# Fitting a nanobody to a PC4 domain

How can a binder grip exposed β-strands, where backbone groups that need hydrogen bonds lie between greasy and charged side chains? That is the problem posed by this site on a Lachnospiraceae protein containing a transcriptional coactivator p15 (PC4) C-terminal domain. All structures and binding effects described here are computed, and none has been measured.

The target sequence, possibly one domain of the protein: MPDLKYNIIQTLAVLPAVGKWHKELNLIEWGDRKAKYDIRGWNKDRSEMTKGITLSKEEMEYLKESIGGIEI

The starting nanobody: QVQLVESGGGLVQAGGSLRLSCTASGYTFSEGSNAWYRQAPGKERELVAAINLYDNTYYADSVKGRFTISRDNTKNTVSLQMDSLKPEDTAVYYCNANYYDAATPELFRFWGQGTQVTVSS

Structure prediction before any mutation:
């Protein structure tokens, strides 16, 4: 449970659940800060979150381009 | 069956204004997040503005102070007021709605067909 207020502006991807958690990519505002991209786990009702990674717009643009060329 | 329909595009002189509107059928905008994206020829589609179900807004740096997104839940519409238009704003503008179903969980992403905005110098 975060003590920091947040607003999910737009959910951009939702990944399949692993146990009680599923990962999401969100455009999110933490407190009063500028919105950033965020990847982390959330439980079903979004009342709990895991630790995650916050990406600037520039980092997300670079990641998006890099991912487009990988094979899985 | 969800449909999003944009209107209000057209040709305008630089410095002018346009108001885009998006109406939904089969979907209620107040239940999710809404956005306008744009795509210029030869470029990737980019996020322009977004509004969530709590009316928190986001604007791309290139349009801050010039564009305003709004939602009218009584009319089930999302609008983009575009002021001080520049030739660089020329693009197809797409209405977007993202609905997150927490029960599954599942993300549904809906798109309109787009409306052309052309800003001449």
């Amino acid at each position: 449970m975060p003590d920091l207020k947040y607003n999910i502006i737009q959910t951009l991807a939702v990944l399949p659940a692993v146990g009680k958690w599923h990962k999401e990519l969100n455009l999110i505002e933490w407190g009063d800060r500028k919105a950033k991209y965020d990847i982390r786990g959330w439980n079903k009702d979004r009342s709990e979150m895991t630790k995650g990674i916050t990406l600037s717009k520039e980092e997300m643009e670079y990641l998006k381009e890099s991912i487009g060329g990988i094979e899985i | 069956q969800v449909q999003l329909v944009e209107s209000g595009g057209g040709l305008v002189q630089a410095g002018g204004s346009l108001r885009l509107s998006c109406t939904a059928s089969g979907y209620t905008f107040s239940e999710g997040s809404n956005a306008w994206y744009r795509q210029a020829p030869g470029k990737e589609r980019e996020l322009v503005a977004a509004i969530n179900l709590y009316d928190n807004t986001y604007y791309a740096d290139s349009v801050k102070g010039r564009f305003t997104i709004s939602r009218d839940n009584t009319k089930n519409t999302v609008s983009l007021q575009m002021d001080s238009l520049k030739p660089e704003d020329t693009a197809v503008y797409y209405c977007n709605a993202n609905y997150y179903d927490a029960a599954t969980p599942e993300l549904f992403r809906f798109w309109g067909q787009g409306t052309q905005v052309t800003v001449s110098s």

Residues are numbered sequentially along each chain, without an antibody scheme. Edits are always to the binder, and each mutant is made from and compared with the baseline, the best design so far.

## 1. T57V and N98V

Binder Thr57 grazes target Glu29, while Asn98 in CDR3 packs against target Gln10 and hydrogen-bonds to the Thr11 backbone. What happens when both become valine?

The mutant ranks lower. Val57 still grazes Glu29, but Val98 only brushes Gln10 and Thr11. Valine's side chain cannot hydrogen-bond, which probably costs more than binder Arg109 gains by bonding to the target's Leu12 backbone.

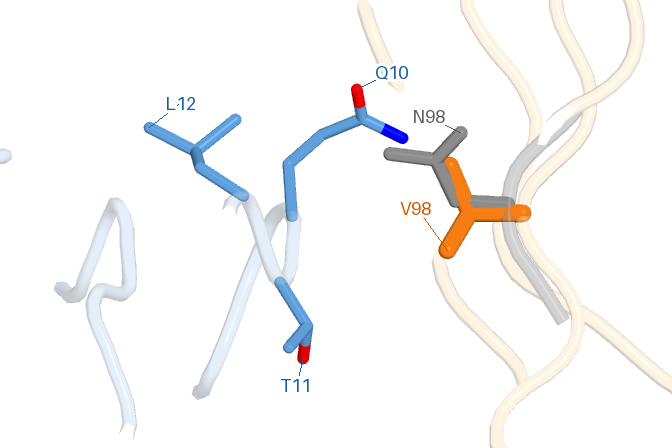
N98V beside target Gln10, Thr11 and Leu12, with the old side chain gray, the new one orange and target residues blue. Throughout, dashed lines are the polar contacts of just the one model drawn; the text counts only contacts that most of the models share.

## 2. F29L and P105V

Binder Phe29 in CDR1 has no stable target contact, and Pro105 in CDR3 rests on target Val14 and His22. How do leucine and valine compare?

The calculation favors this mutant, which becomes the baseline. Leu29 makes no steady contact either, and Val105 packs on His22. Binder Tyr100 trades its hydrogen bond to target Glu24 for one to the Lys44 backbone. Removing proline may let the loop settle differently, though either edit could be responsible.

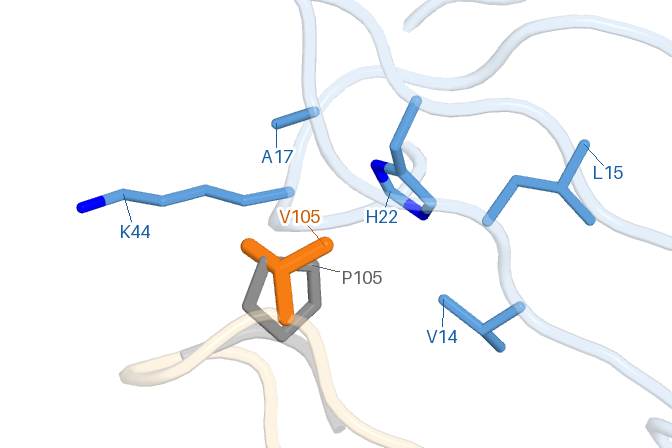
P105V near target Val14, His22 and Lys44.

## 3. N96H and V105D

Binder Asn96 hydrogen-bonds to target Gln10, and Val105 lies against target His22. What do histidine and aspartate do here?

The mutant ranks far lower. His96 merely brushes Gln10, binder Ser33 loses its bond to that glutamine, and Asp105 scarcely touches His22. Despite new bonds to the target backbone elsewhere, the ring probably disturbs the polar cluster around Gln10, while aspartate may prefer water to packing.

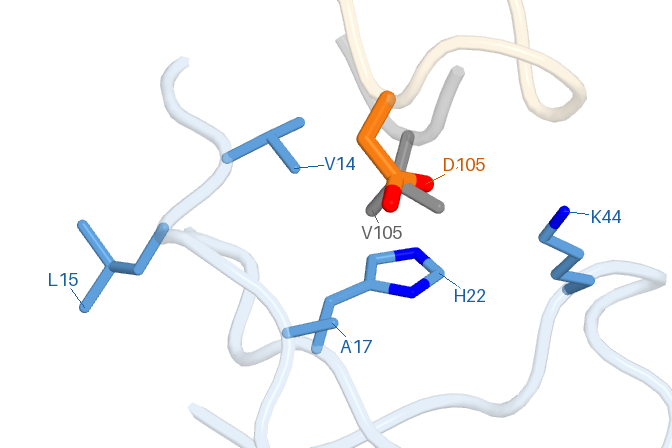
V105D near target Val14, Ala17 and His22.

## 4. A50P and N56P

In CDR2, Ala50 grazes target Ile9 and Asn56 packs on target Asn7. How does the loop respond to prolines?

The calculation strongly disfavors them. Pro50 packs on Ile9, but Pro56 leaves Asn7. Binder Asn52 loses its packing on Ile9, and Asn98 replaces Asn96 in bonding to target Gln10. Proline restricts the backbone and removes its amide hydrogen, so a distorted loop is plausible.

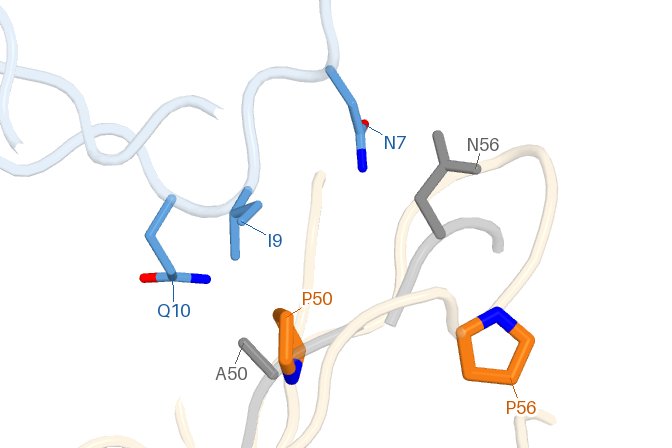
A50P and N56P with target Asn7, Ile9 and Gln10.

## 5. N52Q and Y58M

Binder Asn52 bonds to the target's Ile8 backbone and packs on Ile9; Tyr58 covers target Ile9, Leu27 and Ala35. What follows from more flexible side chains?

This pair ranks much lower. Both retain their packing partners, but the Ile8 bond disappears, as does packing by other binder residues on target Asn7 and Gln10. The longer glutamine may displace its neighbors, although methionine could contribute too.

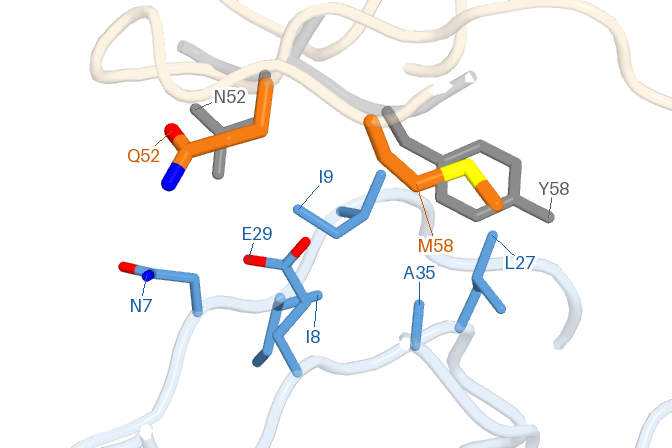
N52Q and Y58M near target Ile8, Ile9, Leu27 and Ala35.

## 6. Y100Q and L107Y

Binder Tyr100 packs on target Val14, His22 and Arg46, bonding to His22 and the Lys44 backbone. Leu107 lies along the target strand from Thr11 to Val14. What if one shrinks and the other grows?

The mutant is heavily disfavored, and the calculation finds no reliable docking arrangement. With no contacts to read, lost ring packing at 100 and crowding at 107 remain guesses.

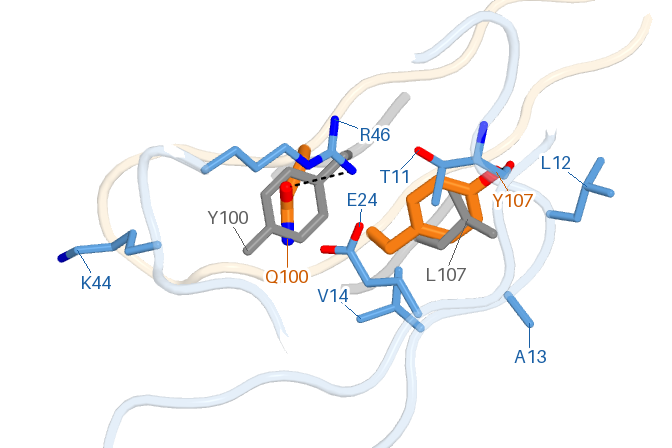
Y100Q and L107Y with target Thr11, Leu12, Val14 and Arg46.

## 7. S33H and A50F

Binder Ser33 packs against and hydrogen-bonds to target Gln10, while Ala50 just reaches target Ile9. How do rings fare at these positions?

They rank far below the baseline, with no dependable placement of the binder. Both edits add considerable bulk near the target strand, so crowding is a reasonable but unconfirmed explanation.

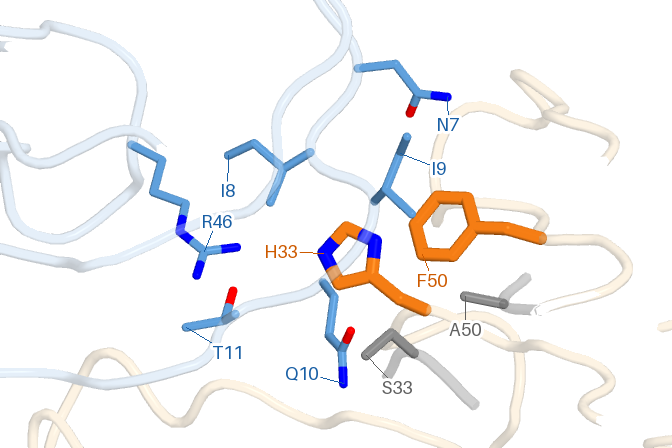
S33H and A50F near target Ile8, Ile9 and Gln10.

## 8. S33N and Y100N

Binder Ser33 bonds to target Gln10, and Tyr100 sits among target Val14, His22 and Arg46. What does asparagine make of each site?

The mutant ranks far lower. Both asparagines make only glancing contacts, and binder Asn52 loses hold of target Ile8 and Ile9. Hydrogen-bonding ability alone seems insufficient: asparagine has neither serine's compactness nor tyrosine's reach.

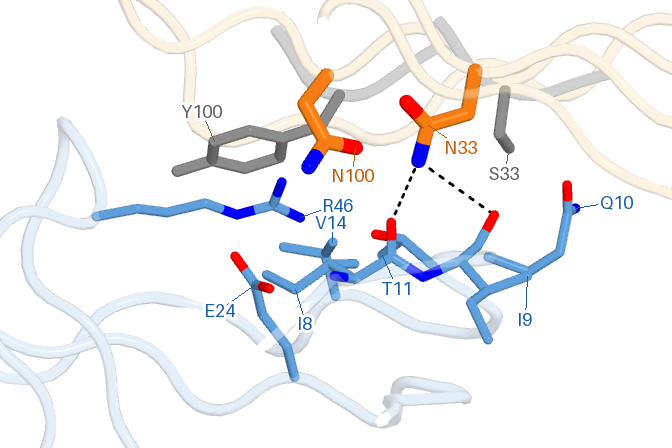
S33N and Y100N with target Ile9, Gln10, Val14 and Arg46.

## 9. A102P and R109K

In CDR3, Ala102 brushes target Lys44 and Arg109 brushes target Leu12. What changes with proline and lysine?

The mutant ranks higher, and both edits join the baseline. Pro102 still only brushes Lys44, but Lys109 hydrogen-bonds to the Leu12 backbone. Its amino group may suit that spot, and proline may steady the loop; their contributions cannot be separated.

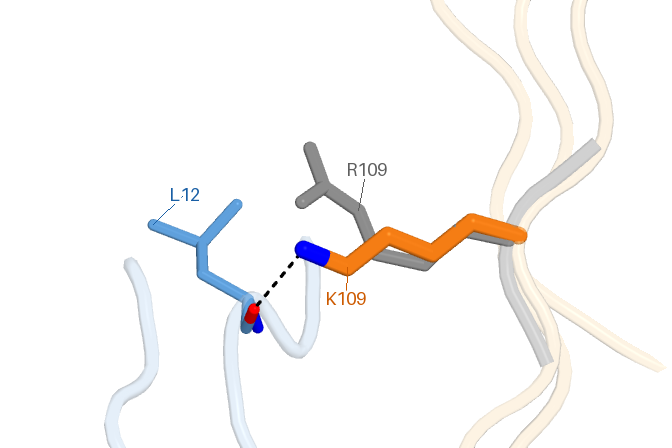
R109K beside target Leu12.

## 10. Y58F and L107E

Binder Tyr58 covers target Ile9, Leu27 and Ala35, and Leu107 spans target Thr11 to Val14. What comes of removing a hydroxyl from one and charging the other?

The calculation disfavors the pair by a wide margin. Phe58 loses Ile9. Glu107 gains a bond to the Val14 backbone but gives up Thr11 and Leu12. That bond probably cannot repay the lost packing and the cost of drawing a carboxylate out of water.

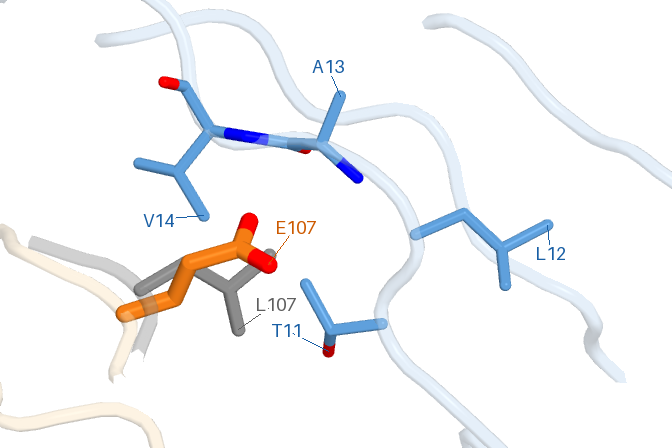
L107E along target Thr11, Leu12, Ala13 and Val14.

## 11. E31L and F108Y

Neither binder Glu31 nor Phe108 touches the target consistently. Do leucine and tyrosine alter the picture?

The mutant ranks about level, so the baseline stays. Neither replacement finds a steady contact, which probably explains the indifference.

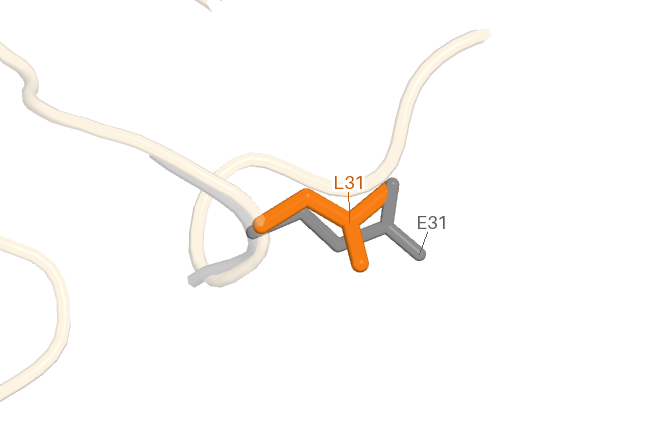
E31L, with no target residue close enough to draw.

## 12. Y58L and L107I

Binder Tyr58 rests on target Ile9, Leu27 and Ala35, and Leu107 on target Thr11 through Val14. How do other hydrophobic shapes compare?

They rank much lower. Leu58 keeps the same partners, and Ile107 loses only Ala13. Isoleucine branches nearer the backbone and may fit less well, but the contacts do not explain so large a drop.

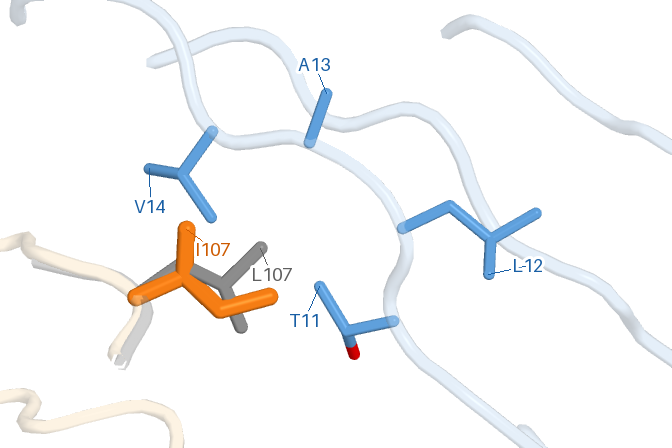
L107I along target Thr11, Leu12, Ala13 and Val14.

## 13. N52S and Y58I

Binder Asn52 bonds to the target's Ile8 backbone, and Tyr58 packs on Ile9, Leu27 and Ala35. What happens when both get smaller?

The ranking hardly moves, and the baseline is retained. Ser52 packs on Ile9 without the Ile8 bond, while Ile58 keeps tyrosine's partners and adds target Glu29. Neither that bond nor an aromatic ring is indispensable in this combination, so the missing bond alone is unlikely to explain mutant 5.

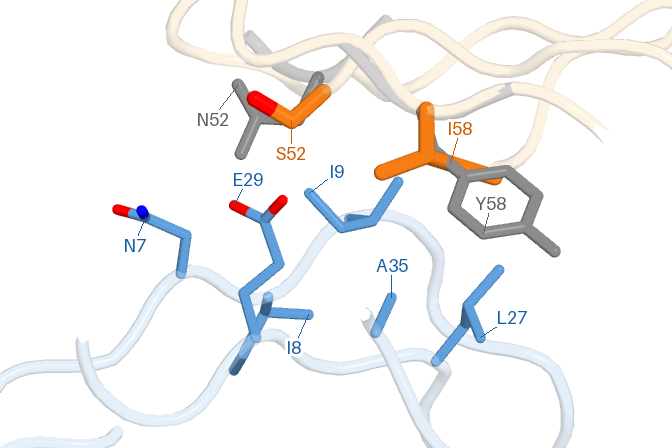
N52S and Y58I near target Ile8, Ile9, Leu27 and Glu29.

## 14. T57S and N96D

Binder Thr57 skims target Ile9 and Glu29, and Asn96 bonds to target Gln10. How do their close relatives perform?

The mutant is strongly disfavored. Ser57 still skims Glu29 and Asp96 still bonds to Gln10, yet binder Asn98 and Lys109 lose their bonds to the target backbone. Aspartate adds charge and cannot donate a hydrogen bond, which may unsettle the surrounding network.

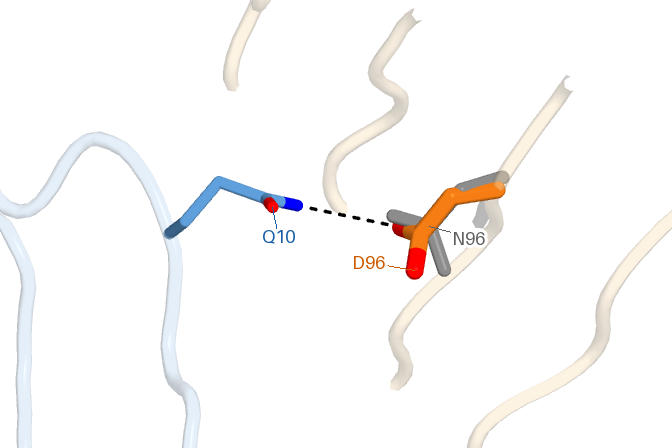
N96D beside target Gln10.

## 15. N56L and V105L

Binder Asn56 packs on target Asn7, and Val105 on target His22. What does leucine bring to each?

The result ranks lower. Both contacts persist, Leu105 reaches target Ala17, and binder Glu46 gains a salt bridge to target Lys57. However, binder Tyr100 loses its His22 packing and its Lys44 bond, which Ala103 takes over, and Leu107 leaves target Val14. The larger residue at 105 may push its neighbors aside.

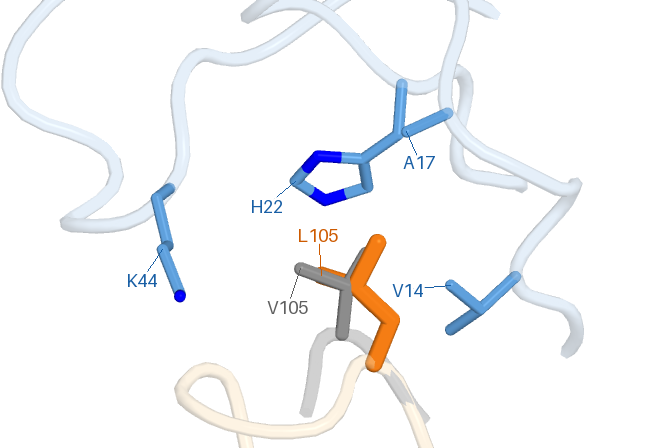
V105L near target Val14, Ala17, His22 and Lys44.

## 16. T57V and Y100E

Binder Thr57 skims target Ile9 and Glu29, while Tyr100 packs on target Val14, His22 and Arg46. How do valine and glutamate fare?

This mutant falls far below the baseline. Val57 barely reaches Glu29. Glu100 forms a salt bridge with Arg46 but also lies near the target's negative Glu24. Repulsion and lost ring packing probably outweigh the attraction.

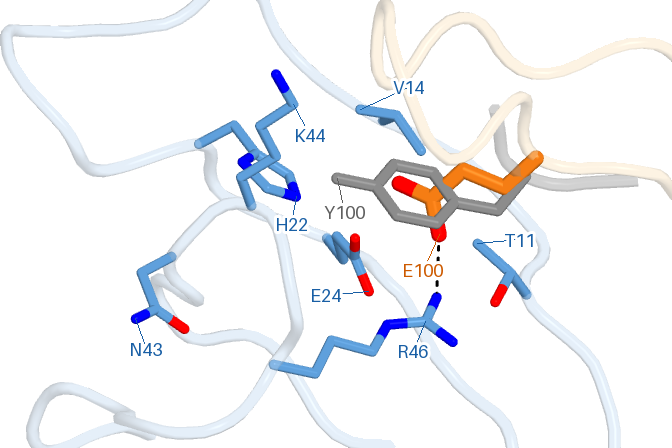
Y100E among target Val14, His22, Glu24 and Arg46.

## 17. N98H and Y100N

Binder Asn98 packs on target Gln10 and bonds to the Thr11 backbone; Tyr100 engages target Val14, His22, Lys44 and Arg46. What follows from histidine and asparagine?

The calculation disfavors the mutant. His98 preserves the Gln10 and Thr11 interactions and adds target Leu12, whereas Asn100 makes only a hydrogen bond to Arg46. The missing tyrosine ring is the likelier cause, consistent with every other replacement at 100.

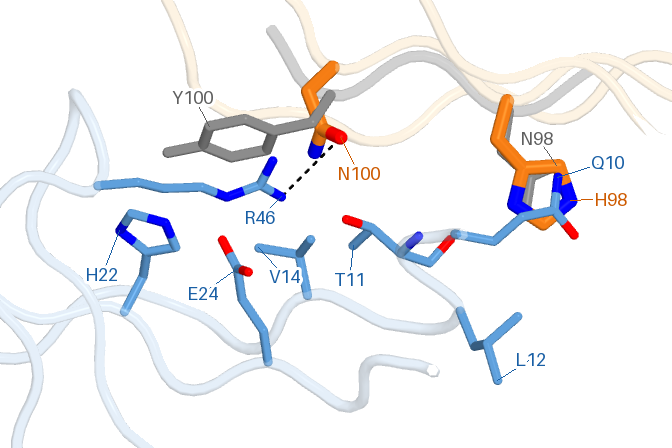
N98H and Y100N with target Gln10, Thr11, Leu12 and Arg46.

## 18. P102W and L107H

Binder Pro102 grazes target Lys44, and Leu107 packs along target Thr11 to Val14. What do aromatic side chains do here?

The mutant ranks far lower, and its position on the target is uncertain. Tryptophan may disrupt the loop, or histidine may fit poorly against the strand, but there are no trustworthy contacts to settle it.

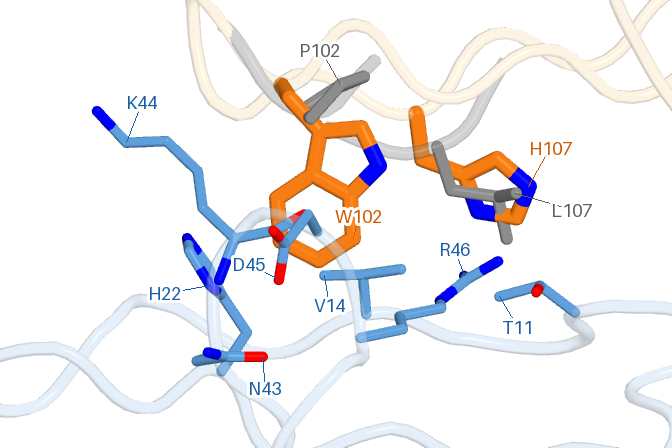
P102W and L107H near target Thr11, Val14 and Lys44.

## What the predictions favor

The best design is mutant 9, carrying F29L, A102P, P105V and R109K. It ranks far higher than the starting nanobody, and its interface is predicted with confidence.

Its sequence: QVQLVESGGGLVQAGGSLRLSCTASGYTLSEGSNAWYRQAPGKERELVAAINLYDNTYYADSVKGRFTISRDNTKNTVSLQMDSLKPEDTAVYYCNANYYDPATVELFKFWGQGTQVTVSS

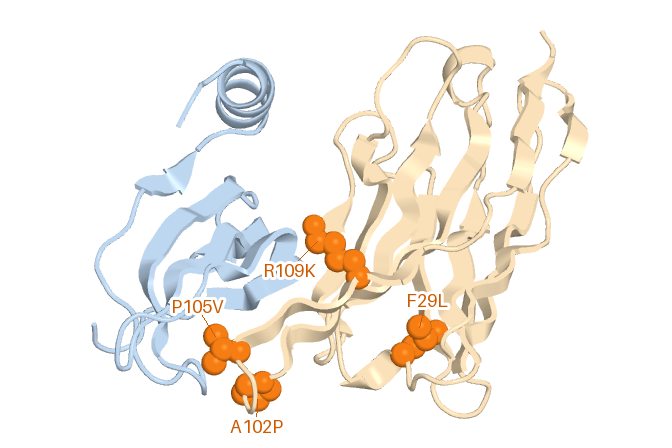
The final complex, with the target pale blue, the binder pale orange and side chains that differ from the start as orange spheres.

Because edits come in pairs, preferences at single positions are inferences. The predictions favor compact, neutral hydrogen-bonding partners around target Gln10: binder Ser33, Asn96 and Asn98, joined by framework Tyr37. Binder Asn98 and Lys109 also satisfy the target backbone at Thr11 and Leu12.

Packing flanks this polar center. The calculation favors tyrosine at binder position 100 against target Val14, His22 and Arg46, leucine at 107 along the strand, and a modest hydrophobic residue such as valine at 105. Position 58 covers target Ile9, Leu27 and Ala35 with tyrosine, or with isoleucine when paired with Ser52. At the edges, binder Glu44 and Asp61 form salt bridges with target Lys64 and Lys34.

The predictions argue against extra bulk near Gln10 at binder positions 33 and 96, prolines at 50 and 56 together, and negative charge at 96, 100, 105 or 107. They also discourage gaining a hydrogen bond or salt bridge at the expense of the packing that Tyr100 and Leu107 provide.